Substitutions in a nanobody directed at a DUF4268 domain-containing protein

The target is a DUF4268 domain-containing protein from Gammaproteobacteria, with the sequence: MRVEIYIDCGDKLKNEQLFDRVFSEKNKIQTQIAQDLRWERLDNRRACRVAVYRDGDIDAETEILNEIRQWTIQWLLKFKEVFPPFIQRALL

The starting nanobody, numbered sequentially along its chain, is: EVQLVESGGGLVQAGGSLRLSCVASGISIYYLVLAWYRQPPGNERDWVATIHLRRTSYADSVKGRFTVSRDNAKNTLYLQMNSLEPEDTATYYCWDMFRRIWGQGTLVTVSS

In silico complex, binder last:
């Protein structure tokens, strides 16, 4: 499972241009996130994504499901805090 | 009330190893997102490694050489640093992401 930024402006070339601009700041972003991210251009698809992954099964035991929920909330909040300035700059 | 205290820094020759400790007080570390950062002399603070629950993550520059771990019984975060290079010279800090609390830092100097 993953927490992600999904880049889909409806146009493959524009999505890849936005992705590449954000990727050029990878080191700054990863320093602020405190996490190595998976930078997935997805060349066979229209959209791009930047993600953090963990193992997880929705059928797992309650304690494992609670850990997955905590992990997801923490990384969603962190992505929401860190990514917006980089995305906004890349759209200009 | 919540404090992080780093220790274990020192002078080591290139190729050597060192283990840093970060003792937390005032809170259990198990559920925290804890990270190691380092600040080379005259430079900005860079991310090194993160641990959250059972998950670890590393900056590219340290993958395969550094290992972050924790001992919940001792409420302590560790950074095992192997194959040290002069570029690893920095003050190392532990950091609590949620509370945004830093420790005081511990200096690591790697000589060639």

All structures and binding outcomes described here are predictions from computed models, and none has been measured.

The first variant carries S57E in CDR2, where the binder's Ser57 hydrogen bonds to target Gln35 and Asp36, including the latter's backbone. If this substitution were made, binding would probably be compromised. The model finds no reliable placement for the variant, but a longer, acidic side chain plausibly sits badly beside target Asp36. Ser57 stays.

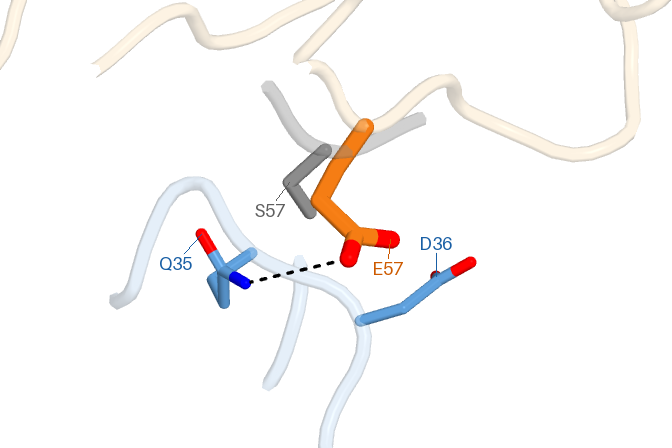
S57E beside target Gln35 and Asp36, with the old side chain in gray, the new one in orange and target residues in blue. Only one of the repeated predictions is pictured each time, with dashes for its possible hydrogen bonds; the description keeps to bonds found in a majority of the models.

T50V replaces a CDR2 threonine that hydrogen bonds to the backbone of target Ala34. The expectation is that it weakens binding, and Thr50 is kept. The resulting complex is uncertain, but valine resembles threonine in size and lacks its hydroxyl, which suggests that the hydrogen bond matters.

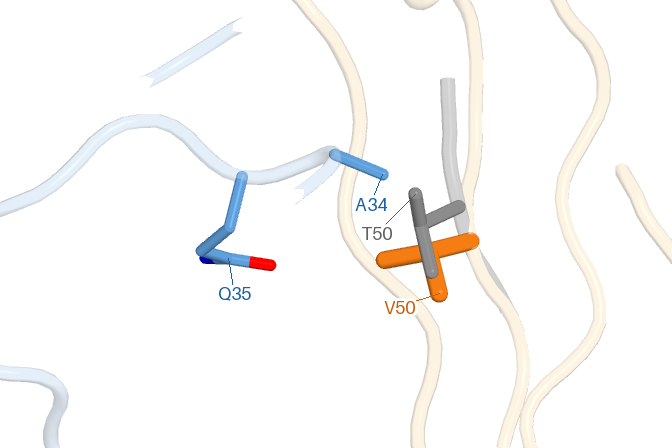
T50V with target Ala34 and Gln35.

In CDR3, M97Q changes a methionine that rests against target Trp75 and Lys78. The predicted effect is favorable. Gln97 retains both contacts and adds hydrogen bonds to target Gln74 and the backbone of Ile33, while binder His52 gains packing against Trp75. Glutamine seems to offer methionine's reach with an amide that satisfies nearby polar groups. This variant becomes the parent, on which further substitutions are made.

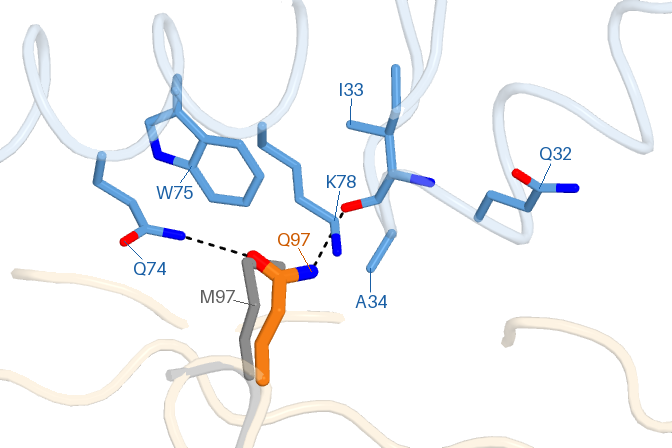
M97Q among target Gln32, Ile33, Ala34, Gln74, Trp75 and Lys78.

H52I, R55M and S57L are introduced together in CDR2. In the parent, His52 touches target Trp71, Gln74 and Trp75 and hydrogen bonds to the last, Arg55 forms a salt bridge with target Asp55, and Ser57 bonds to target Gln35 and Asp36. With these substitutions, binding would probably be severely compromised. No dependable arrangement emerges. Exchanging polar groups for hydrophobic ones may leave their partners unsatisfied, though no single substitution can be blamed. The parent stands.

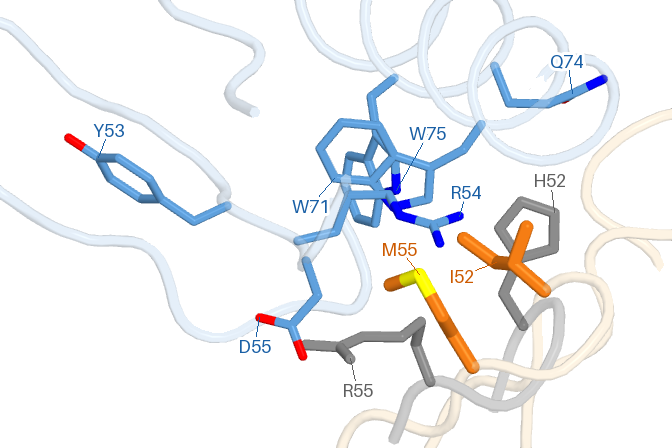
H52I and R55M with target Tyr53, Arg54, Asp55, Trp71, Gln74 and Trp75.

R55Q alters only the binder arginine that pairs with target Asp55. The prediction is that it strengthens binding. Gln55 gives up the salt bridge and lies against target Arg54. In the starting model, binder Arg55 sits close to that same positive residue, so relief of repulsion may outweigh the lost ion pair. R55Q joins M97Q in the parent.

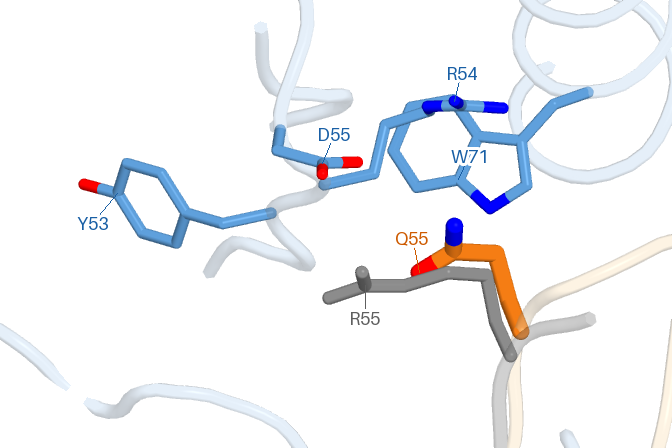
R55Q with target Tyr53, Arg54, Asp55 and Trp71.

The next variant combines A35G, R54K and Q97G. Binder Ala35 grazes target Ala34, and binder Arg54 lies against target Ile64 and Glu67, forming a salt bridge with the latter. Binder Gln97 bonds to target Ile33 and Gln74 and touches Lys78. The computed effect is strongly unfavorable, and the set is discarded. The binder cannot be positioned with confidence. Loss of the Gln97 amide is a plausible contributor, but it cannot be separated from the other changes.

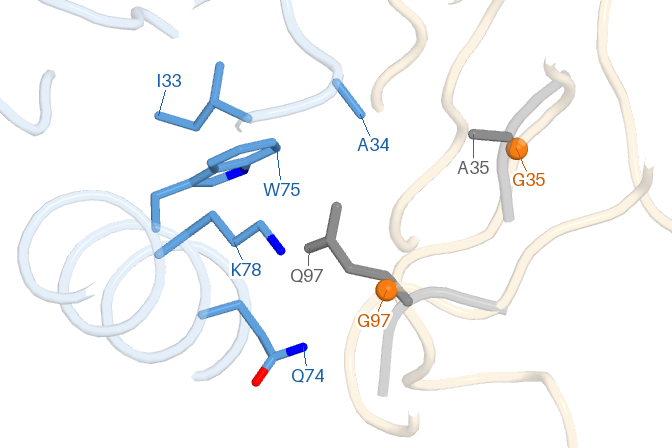
Q97G and A35G with target Ile33, Ala34, Gln74, Trp75 and Lys78.

H52F replaces the histidine that rests on target Trp71 and Gln74 and hydrogen bonds to Trp75. If it were made, binding would probably be about the same. Phe52 contacts all three, along with target Gln70, so broader packing may offset the missing hydrogen bond. The parent is unchanged.

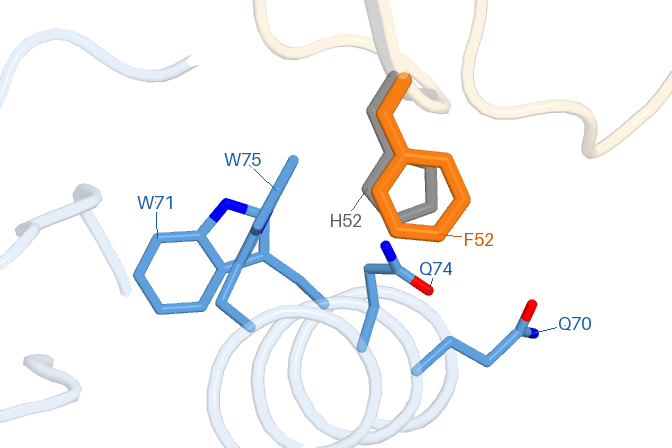
H52F with target Gln70, Trp71, Gln74 and Trp75.

Y30F, R54I and F98H span the three CDRs. Binder Tyr30 hydrogen bonds to target Glu67, binder Arg54 pairs with that glutamate and touches target Ile64, and binder Phe98 has no persistent partner. The combination is expected to weaken binding greatly and is not retained. Its geometry is unresolved, but removing both the hydroxyl and the positive charge that meet Glu67 could be responsible.

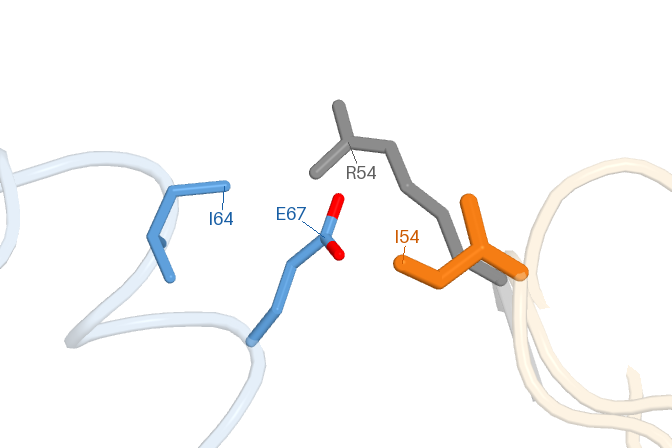
R54I, overlaid on the parent's pose, with target Ile64 and Glu67.

A35K puts lysine in place of the CDR1 alanine that lightly touches target Ala34. The modelled effect is strongly unfavorable, so Ala35 stays. No convincing complex is obtained. A long, charged side chain probably lacks room here, whether against the target or within the nanobody itself.

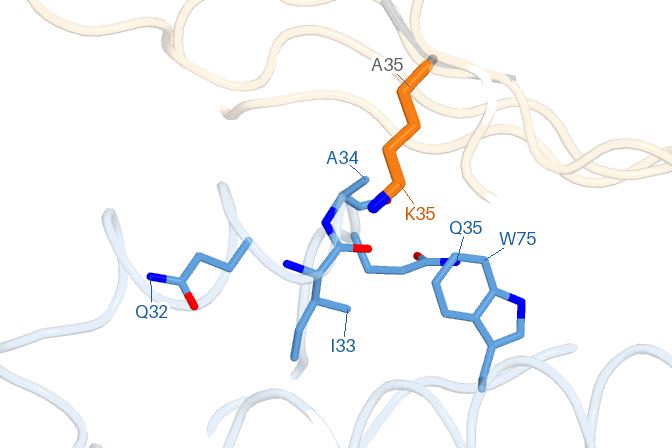
A35K, overlaid on the parent's pose, with target Gln32, Ile33, Ala34, Gln35 and Trp75.

Another variant brings together H52Y, Y58S and F98I. In the parent, His52 meets target Trp71, Gln74 and Trp75, Tyr58 only brushes target Asp36, and Phe98 makes no lasting contact. With these substitutions, binding would probably be improved. Tyr52 packs against the same three target residues, Ser58 remains marginal at Asp36, and Ile98 just reaches Gln74. An aromatic ring with a polar tip may suit this mixture of tryptophan and glutamine, although the gain cannot be assigned to tyrosine alone. All three substitutions enter the parent.

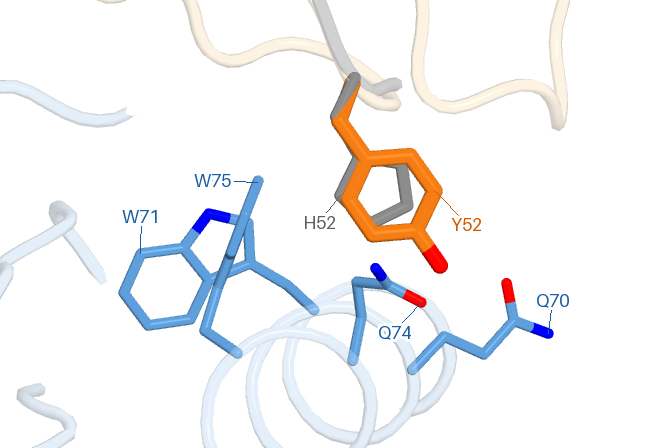
H52Y with target Gln70, Trp71, Gln74 and Trp75.

Y31S shortens a CDR1 tyrosine that skims target Gln70. The prediction is that it leaves binding essentially unchanged. Ser31 has no regular contact with the target, suggesting that the ring contributes little. The parent keeps Tyr31.

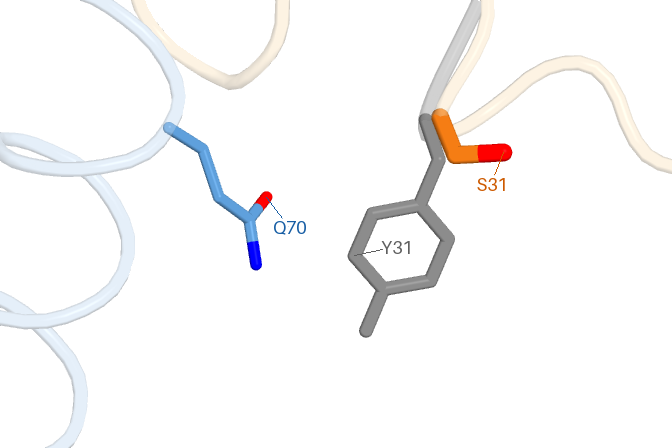
Y31S with target Gln70.

Y31D, V33G and L53W are then combined. In the parent, Tyr31 lies at the edge of target Gln70, Val33 rests on target Gln74 and Trp75, and Leu53 on target Glu67. The predicted effect is strongly unfavorable. Trp53 spreads across target Glu67, Gln70 and Trp71, and binder Gln55 and Gln97 gain hydrogen bonds to the target's Tyr53 backbone and Lys78, respectively. However, Asp31 and Gly33 have no stable partners, binder Tyr30 loses its bond to Glu67, and binder Thr50 and Gln55 lose their packing against Trp75 and Trp71. The additions apparently fail to compensate for a poorer fit around the target's tryptophans. None of the substitutions is kept.

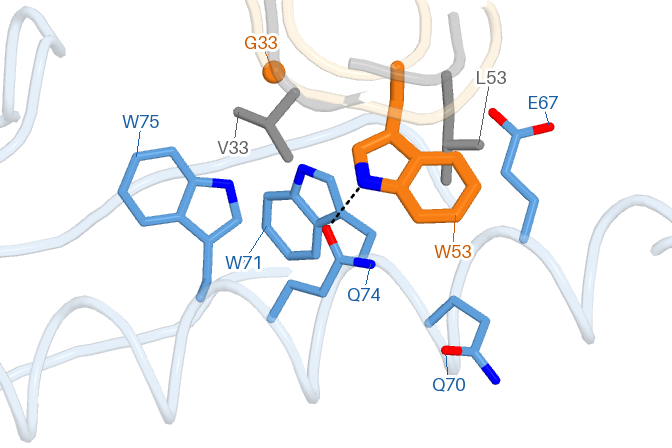
L53W and V33G with target Glu67, Gln70, Trp71, Gln74 and Trp75.

S57D changes the serine that now hydrogen bonds to target Gln35 and the backbone of Asp36. If it were made, binding would probably be compromised. Asp57 preserves the backbone bond and touches both residues, but it loses the bond to Gln35 and brings its negative charge near that of Asp36. The salt bridge from binder Asp60 to target Lys26 also disappears. Repulsion would account for both this result and that of S57E. Serine is retained.

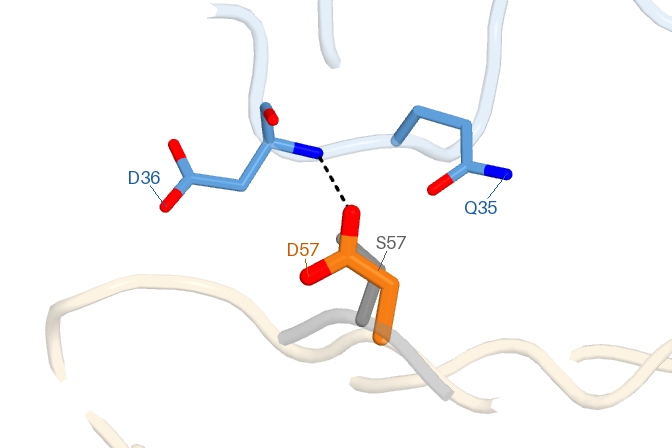
S57D with target Gln35 and Asp36.

Y52F, Q97L and R100D are tested as a group. The parent's Tyr52 covers target Trp71, Gln74 and Trp75, its Gln97 bonds to target Ile33 and Gln74 and touches Lys78, and its Arg100 pairs with target Glu81 while lying near Lys78. The expectation is that the group greatly weakens binding. Phe52 maintains the packing and adds target Gln70, Leu97 meets Trp75 and Lys78 without hydrogen bonds, and Asp100 disengages. Binder Ser57 also loses its backbone partner. Since phenylalanine is tolerated in H52F, the CDR3 changes are the likelier cause. The parent stands.

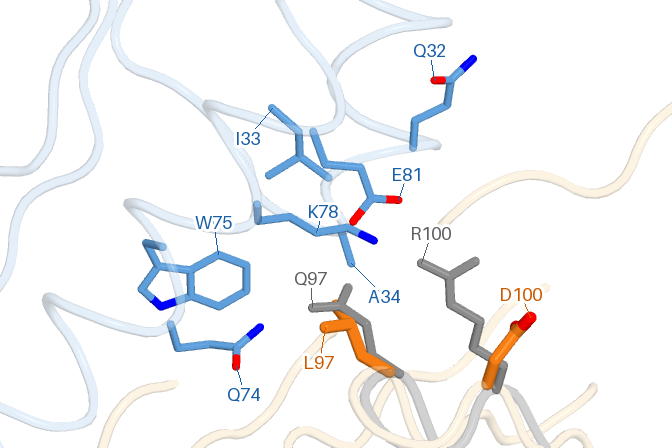
Q97L and R100D with target Gln32, Ile33, Ala34, Gln74, Trp75, Lys78 and Glu81.

Y31N places an amide where the binder's tyrosine grazes target Gln70. No appreciable effect is predicted, and it is not adopted. Asn31 touches Gln70 just as lightly, binder Leu53 gains contact with that residue, and binder Tyr30 loses its hydrogen bond to target Glu67. Position 31 again appears peripheral, and the Tyr30 bond seems dispensable in this setting.

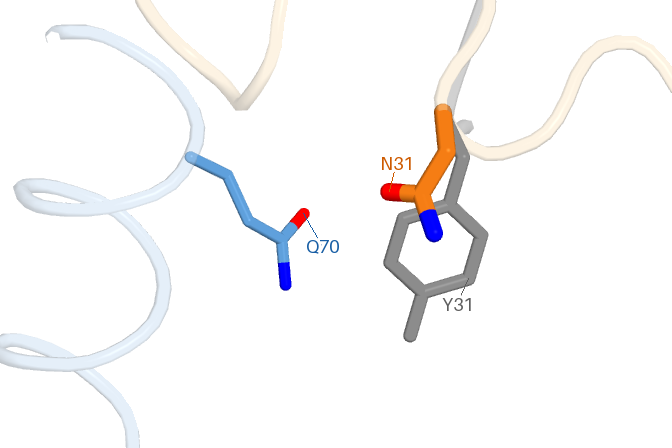
Y31N with target Gln70.

Y52S removes the ring lying against target Trp71, Gln74 and Trp75. It is expected to weaken binding greatly. Ser52 makes no sustained contact, binder Val33 loses its packing on Gln74 and Trp75, and binder Tyr30 releases target Glu67, although binder Ser57 gains a bond to target Asp36. The ring probably both covers the tryptophans and helps seat the neighboring CDR1. Tyr52 is kept.

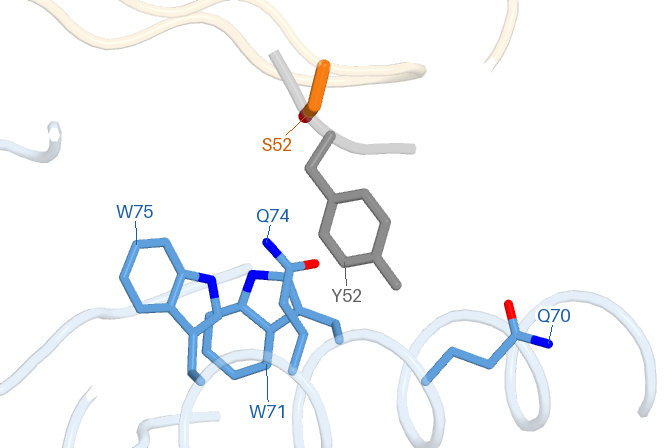
Y52S with target Gln70, Trp71, Gln74 and Trp75.

The best design overall carries H52Y, R55Q, Y58S, M97Q and F98I. It is predicted to bind far better than the starting nanobody, with moderate confidence in the modelled interface. Its sequence is: EVQLVESGGGLVQAGGSLRLSCVASGISIYYLVLAWYRQPPGNERDWVATIYLRQTSSADSVKGRFTVSRDNAKNTLYLQMNSLEPEDTATYYCWDQIRRIWGQGTLVTVSS

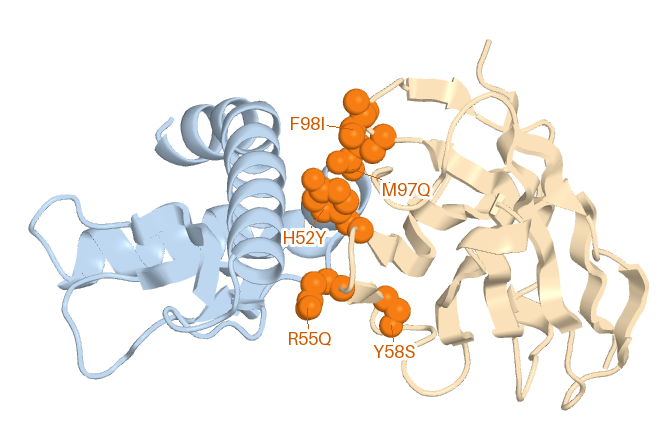
The final complex, with the target in pale blue, the binder in pale orange and side chains that differ from the start as orange spheres.

Against this target, the predictions favor aromatic packing surrounded by well-matched polar groups. Binder position 52 needs a ring against target Trp71, Gln74 and Trp75, with Val33 packing alongside. Glutamine is preferred at position 97, where it bonds to target Gln74 and the Ile33 backbone, and at position 55, beside the opposite charges of target Arg54 and Asp55. Small hydroxyl-bearing residues at positions 50 and 57 suit the backbone of target Ala34 and Asp36, a stretch that the binder's framework Trp47 also covers. The modelled salt bridges join binder Arg54 to target Glu63 and Glu67, Arg100 to target Glu81, Asp60 to target Lys26 and Lys63 to target Asp36, although none of these binder residues is varied alone.

The predictions disfavor an acid at binder position 57, lysine in place of the small Ala35, loss of the hydroxyl at 50 and a small side chain at 52. Combinations that strip away several polar contacts also fare poorly, whereas position 31 accepts serine or asparagine with little predicted change.